# Point mutations in a minibinder against methenyltetrahydrofolate cyclohydrolase

The target is an arthropod methenyltetrahydrofolate cyclohydrolase.

Target sequence: MAAKVISGTEVARSIENDLRQQVSEMRRLSASFQPRMAIVQVGGREDSNVYIRMKLKAAENIGILAEHIKLPRDCTQPELLTKLAALNDSPLVHGIIVQMPVDSIHSMDAHLITDAVSPQKDIDGYNDHD

Starting binder sequence: MNYQEKIKALQEERKGIKAEKNATLAEMEKVLAEGSSAKNKKKIQELLDLAALLVVGMFVVRVPMAQEDIKQAEKEAAEEENN

This is the structural model for those sequences.
Amino acid sequence: MAAKVISGTEVARSIENDLRQQVSEMRRLSASFQPRMAIVQVGGREDSNVYIRMKLKAAENIGILAEHIKLPRDCTQPELLTKLAALNDSPLVHGIIVQMPVDSIHSMDAHLITDAVSPQKDIDGYNDHD
Amino acid sequence: MNYQEKIKALQEERKGIKAEKNATLAEMEKVLAEGSSAKNKKKIQELLDLAALLVVGMFVVRVPMAQEDIKQAEKEAAEEENN
């Protein structure tokens, strides 16, 4: 599969197929197996909407339940942190992504927000706001 | 880091996550072989939750790899679906 010059599309497709197969295998062991993730978005920047739509479709194809949590543009930092705390505590949520940049009329500390996600659920090893 | 270096780094991270998922599966098979008890059912659920976390982790690694190919993904989505 690997080549010296690697197409991201080919790698992504291979990963999706592999993950779909792995989810299927796990469901044969337990019919209730359900990977779940939350994508938290503040506001509604159109470029963020495009990326979120792609993530939701890929998750659906794999069998991951991806919940798009939309918070309004007037969401404050304490309100966002409260929501993240609830997701951290939820036994049903396996991973959390905060869609950056945050589109709020209020100023927010991006480092504080990303640090608020539990290390065990922090699946964001990248940043797609640029 | 250029595109090819990003892809290679993500592939290495994915290999590590996959190895952890496979180890989790192996442990689950050992617990299943011990029989169905309340303790073992709880342990199996904990392992399933860990496996789900690792599957989500492998999914997240995939998304940055696709950014340079957004044009192709949008084209395919428009041809198959809408909106």

All structures and binding effects described here are computed, and none has been measured.

## Leu48→Met

Leu48, in the binder's second helix, rests against target Ser30 and Phe33. With methionine here, the candidate ranks about the same, so the starting design remains the template, the best design so far on which each mutation is made. Met48 keeps both partners, as expected of a flexible side chain of similar size, and binder Leu32 picks up target Leu29 without evident benefit.

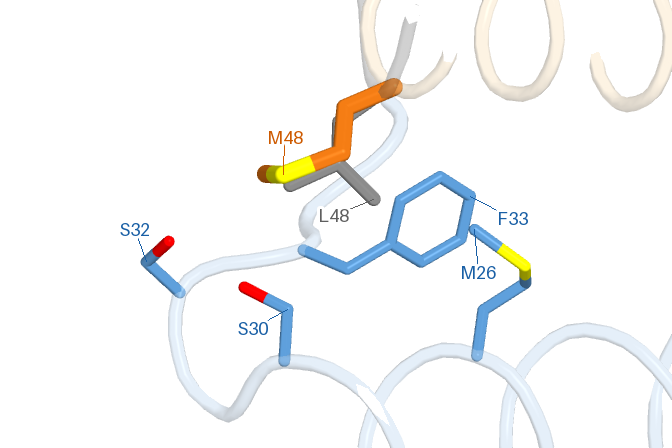
Leu48→Met, with the old side chain in gray, the new one in orange, and target Met26, Ser30, Ser32 and Phe33 in blue. These views use one predicted model apiece and draw its polar contacts as dashes; some don't hold up in repeat predictions, and the text doesn't count them.

## Asp49→Gly

Next along helix 2, Asp49 only grazes target His94. Glycine is predicted to weaken binding and is dropped. No reliable bound structure emerges, but with so little contact to lose, glycine's tendency to destabilize helices is a plausible cause.

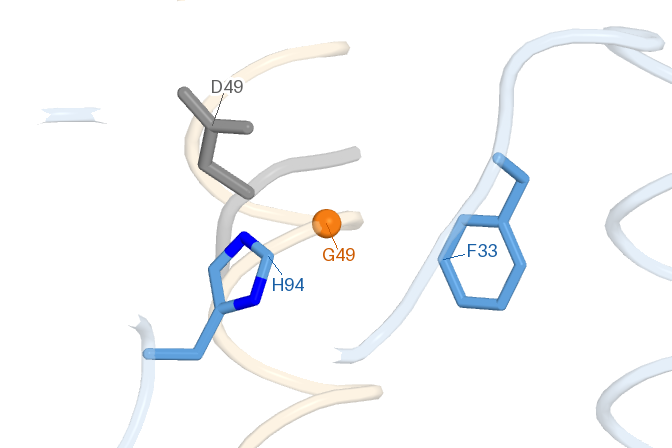
Asp49→Gly, overlaid on the template's pose, near target Phe33 and His94.

## Ala52→Ser

Ala52 in helix 2 nestles among target Phe33, Pro35 and His94. The serine candidate ranks lower. Its placement is uncertain, though a hydroxyl in this largely nonpolar spot may shed water without finding a replacement hydrogen bond.

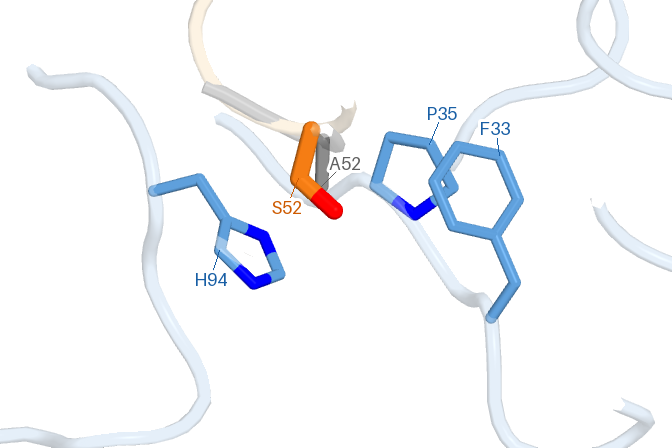
Ala52→Ser among target Phe33, Pro35 and His94.

## Asp69→Asn

Asp69 in helix 2 lies against target Gly8 and Thr9, hydrogen bonding to their backbone and to the threonine side chain. The asparagine version is predicted to bind far worse and cannot be placed with confidence. These target residues begin a helix, where exposed backbone NH groups welcome a carboxylate, so a neutral amide is probably a poor substitute.

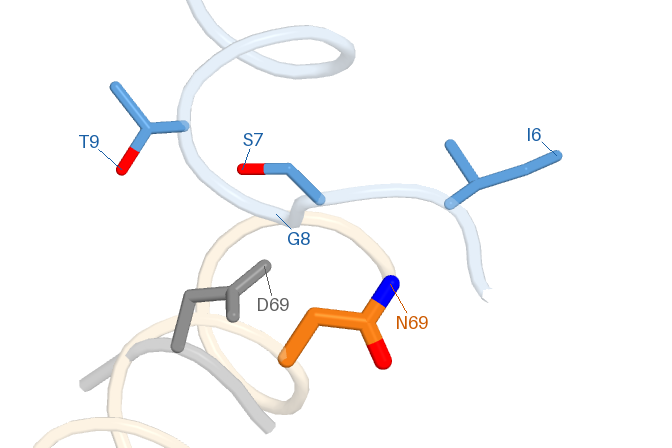
Asp69→Asn beside target Ile6, Ser7, Gly8 and Thr9.

## Gln11→Arg

In helix 1, Gln11 brushes target Ile6 and Val11. Arginine ranks far lower on this template. There is no dependable pose to inspect, and glutamine's light contacts do not explain so large a drop.

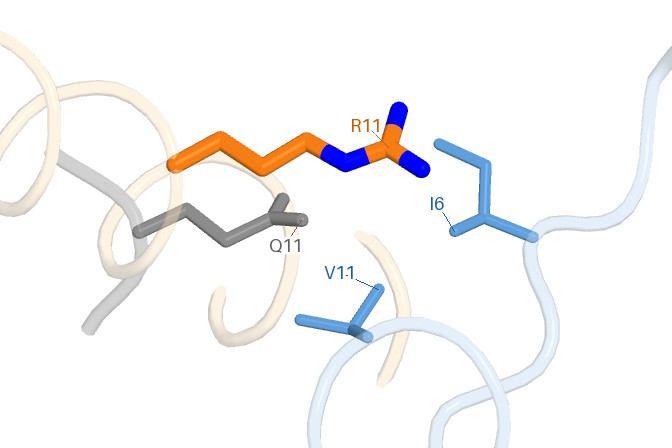
Gln11→Arg near target Ile6 and Val11.

## Glu80→Asp

Glu80 sits in the binder's C-terminal tail and has no lasting contact with the target. Predicted binding is essentially unchanged, and the template stays. Asp80 has the same charge and likewise finds no partner.

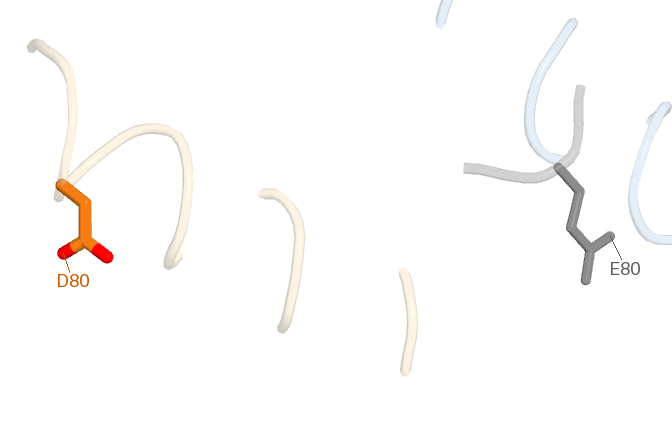
Glu80→Asp, with the old binder overlaid on the new pose and no target residue close enough to draw.

## Leu48→Phe

This mutation puts an aromatic ring where binder Leu48 meets target Ser30 and Phe33. The candidate is predicted to bind worse, and its pose is unresolved. Since methionine is tolerated, the ring may be too bulky or rigid for the site.

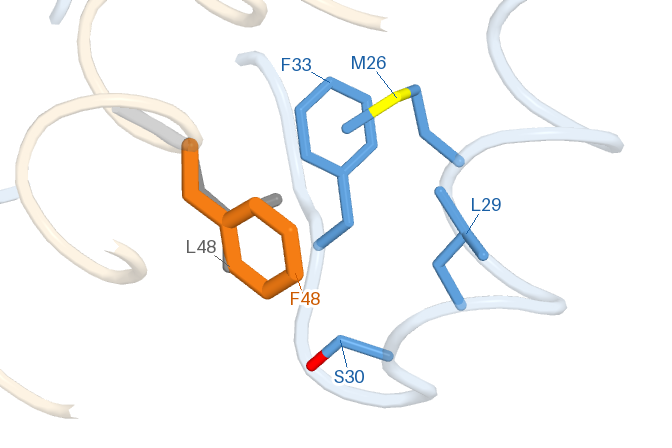
Leu48→Phe with target Met26, Leu29, Ser30 and Phe33.

## Gln4→Asp

Gln4, early in helix 1, touches target Val5 and hydrogen bonds to the backbone of target Ile6. Aspartate is predicted to weaken binding. The model gives no trustworthy geometry, but a short, charged side chain may sit poorly against these hydrophobic residues.

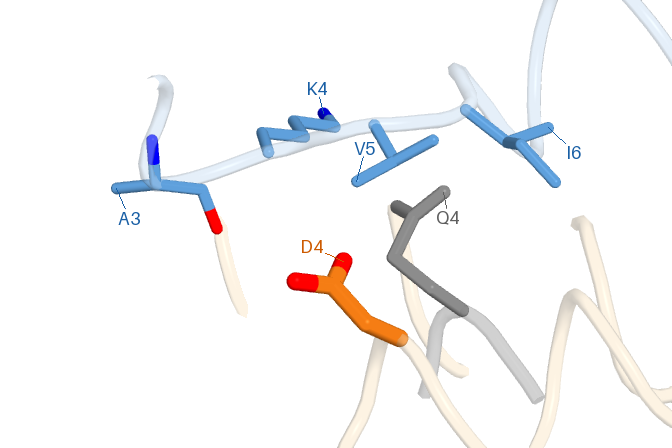
Gln4→Asp alongside target Ala3, Lys4, Val5 and Ile6.

## Leu53→Phe

Leu53 in helix 2 only just reaches target His94, Gln120 and Ile123. The phenylalanine candidate ranks higher and becomes the template.

Phe53 lies against target Gln120, Lys121, Ile123 and Tyr126. Elsewhere, binder Gln11 settles onto target Val11, and binder Val56 onto target Pro35. The ring probably fills space that leucine leaves open, turning a glancing contact into close packing.

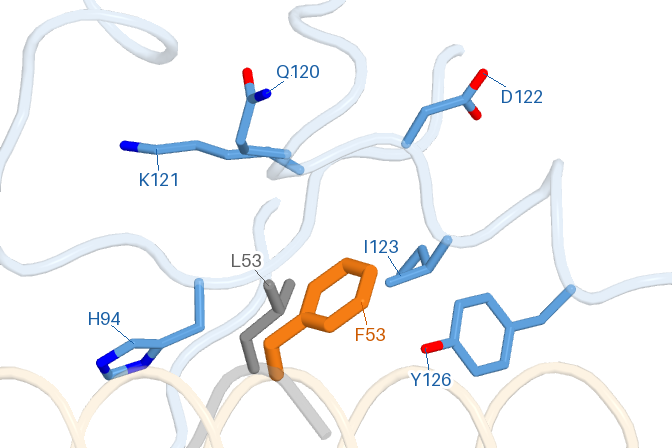
Leu53→Phe with target His94, Gln120, Lys121, Asp122, Ile123 and Tyr126.

## Arg14→Tyr

Arg14 in helix 1 forms a salt bridge with target Asp18, hydrogen bonds to target Ser14 and leans on target Ile15. Tyrosine is predicted to strengthen binding greatly, so it joins Phe53 in the template.

Tyr14 covers target Ile15 and Leu19 while hydrogen bonding to target Asp18 and Gln22. Binder Lys18 takes over the salt bridge to target Asp18 and also touches target Gln22. Tyrosine seems to suit this mixed helical face, offering a ring to its hydrophobic residues and a hydroxyl to its polar ones. The gain comes even though binder Met28, Ala51 and Val56 lose their packing with target Met26, Phe33 and Pro35, respectively.

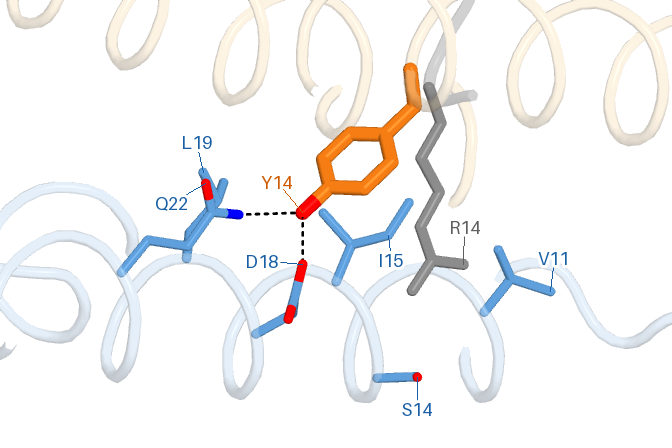
Arg14→Tyr facing target Ser14, Ile15, Asp18, Leu19 and Gln22.

## Ala51→Lys

Ala51 in helix 2 now makes only faint contact with target Met26 and Phe33. With lysine, the candidate is predicted to bind far worse.

Lys51 does pack against both, while binder Met28 regains target Met26 and binder Val56 meets target Ile64. However, binder Tyr14 loses target Leu19, and target Gln22 loses its packing with binder Lys18 and its hydrogen bond with binder Lys21. Fitting a long, charged side chain against a hydrophobic patch may displace helix 1 from more valuable contacts.

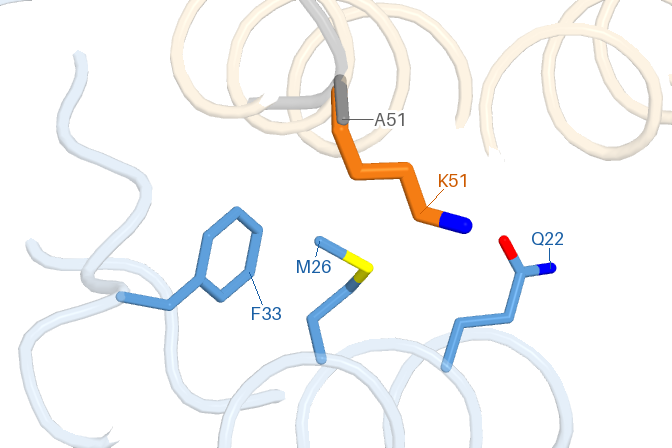
Ala51→Lys near target Gln22, Met26 and Phe33.

## Leu48→Lys

In the current template, Leu48 rests on target Ser30. Lysine leaves the ranking about level and is not kept. It retains that contact and hydrogen bonds to target Ser30 and Ser32, while binder Leu32 and Ala51 gain target Leu29 and Phe33, respectively. The new hydrogen bonds may merely replace ones to water.

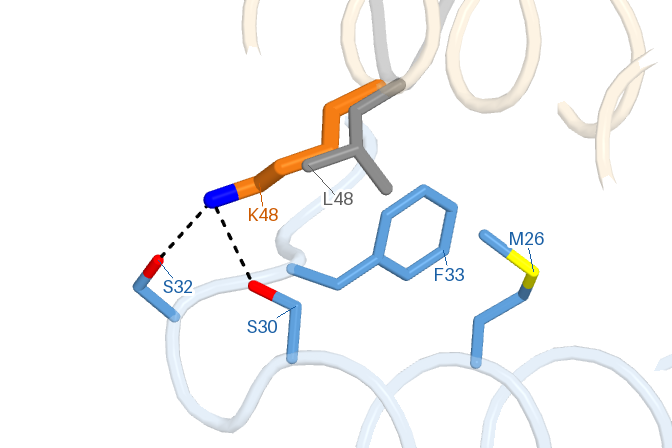
Leu48→Lys with target Met26, Ser30, Ser32 and Phe33.

## Glu13→Met

Glu13 in helix 1 lies against target Tyr126. The methionine candidate is predicted to bind about as well, leaving the template as it is. Met13 touches the same ring, which suggests that the contact does not depend on charge.

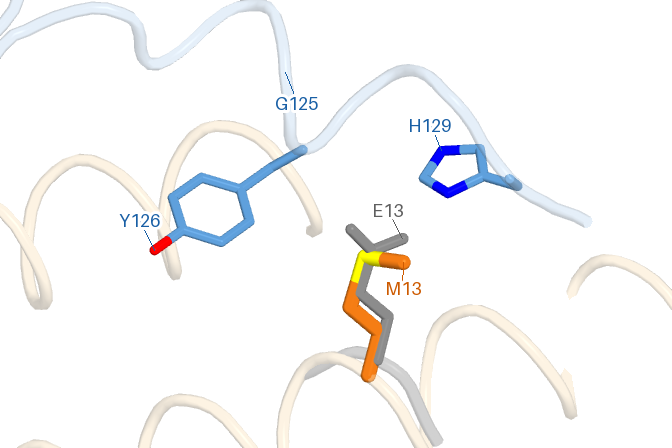
Glu13→Met beside target Gly125, Tyr126 and His129.

## Met65→Thr

Met65 in helix 2 contacts target Val11 and Ile15. Threonine makes no clear difference to predicted binding and is not adopted. The shorter side chain keeps target Val11 and trades Ile15 for Gly8, while binder Ile7 also reaches target Val11, perhaps compensating.

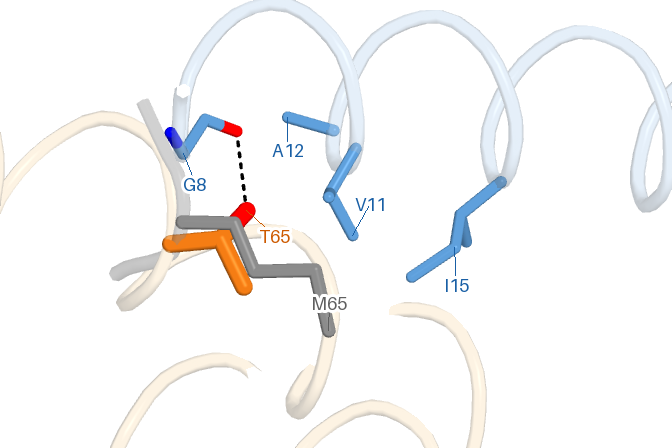
Met65→Thr with target Gly8, Val11, Ala12 and Ile15.

## Gln4→Leu

Binder Gln4 now touches target Val5 and Ile6, still hydrogen bonding to the latter's backbone. Leucine ranks about the same, so glutamine stays. Leu4 keeps only the packing against target Ile6. The hydrogen bond thus looks dispensable here, and aspartate's penalty on the earlier template may reflect its charge or short reach.

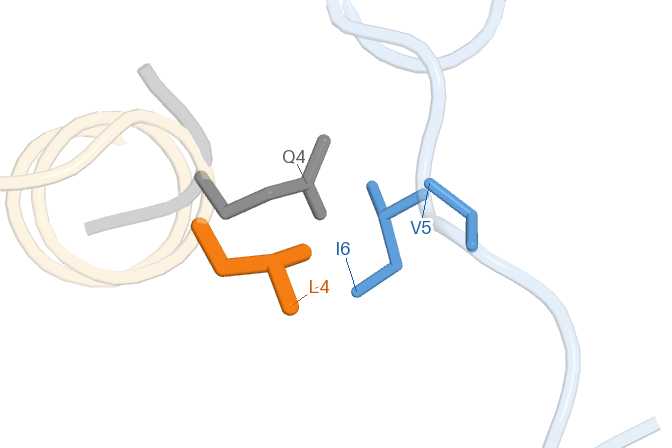
Gln4→Leu against target Val5 and Ile6.

## Gln11→Arg with Tyr14 and Phe53

The same mutation returns on a template where Gln11 packs against target Val11. This time predicted binding hardly moves, and the template is unchanged. Arg11 keeps that contact. The improved interface may accommodate a residue that the starting design cannot, a reminder that a mutation's effect depends on its background.

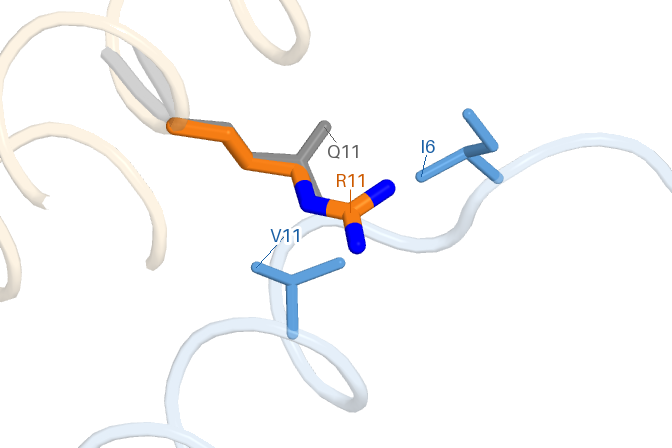
Gln11→Arg beside target Ile6 and Val11.

## Val61→Ile

Val61 in helix 2 skims target Tyr126. The isoleucine candidate ranks alongside the template without replacing it. Ile61 only brushes target Tyr126 and His129, so the extra carbon apparently adds little packing.

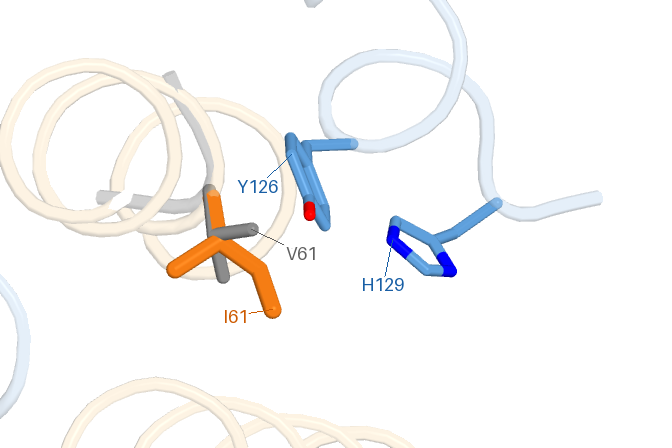
Val61→Ile near target Tyr126 and His129.

## Lys8→Ile

Lys8 in helix 1 leans on target Ile6. Isoleucine is predicted neither to strengthen nor to weaken binding appreciably, and is not carried forward. It meets the same residue, suggesting that lysine's hydrocarbon stem already supplies enough nonpolar surface.

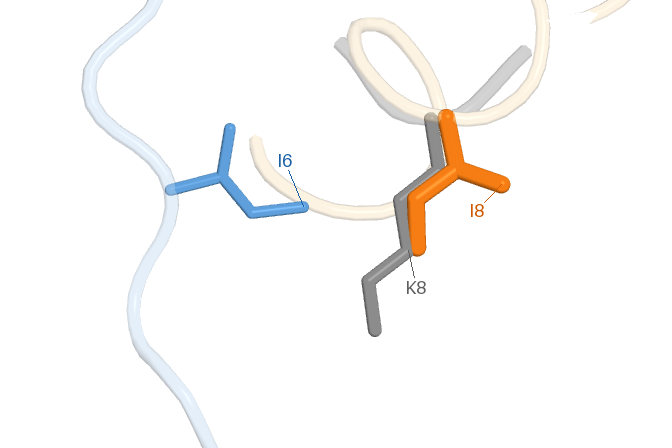
Lys8→Ile next to target Ile6.

## The design with Arg14→Tyr and Leu53→Phe

The best design overall carries Arg14→Tyr and Leu53→Phe. It is predicted to bind far better than the starting design, with a confidently modelled interface.

Final binder sequence: MNYQEKIKALQEEYKGIKAEKNATLAEMEKVLAEGSSAKNKKKIQELLDLAAFLVVGMFVVRVPMAQEDIKQAEKEAAEEENN

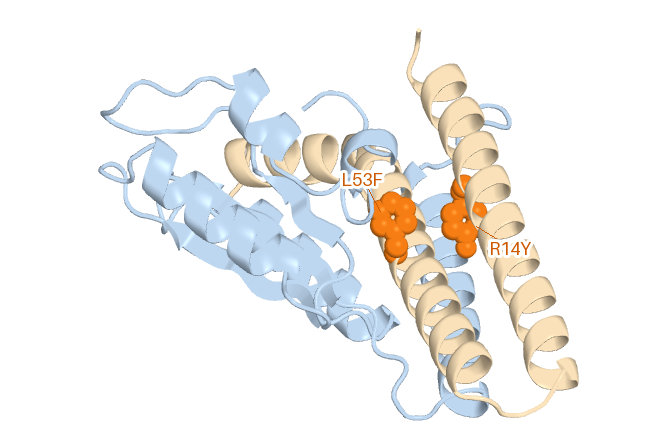
The final complex, with the target in pale blue, the binder in pale orange, and binder Tyr14 and Phe53 as orange spheres.

## What this target wants from a binder

The predictions favor aromatic side chains at two binder positions: Phe53, against the target stretch from Gln120 to Tyr126, and Tyr14, which combines packing and hydrogen bonds from target Ile15 to Gln22. They also favor a carboxylate at binder position 69, beside target Thr9, and small nonpolar residues at positions 51 and 52, near target Phe33.

Binder Val55, Val56, Met58, Phe59 and Val60 form the modelled hydrophobic center, with Phe59 set among target residues including Met37, Ile62 and Ile64. Binder Lys18 and Arg62 add salt bridges to target Asp18 and Glu16, respectively. None of these positions is mutated here, so their importance is inferred from the structure alone.

Binder positions 8, 13, 61, 65 and 80 accept the substitutions tried without clear gain, as position 48 does methionine and lysine. The predictions argue most strongly against lysine at 51 and asparagine at 69, and also against aspartate at 4, phenylalanine at 48, glycine at 49 and serine at 52. Arginine at 11 is strongly disfavored in the starting design and merely neutral once Tyr14 and Phe53 are present.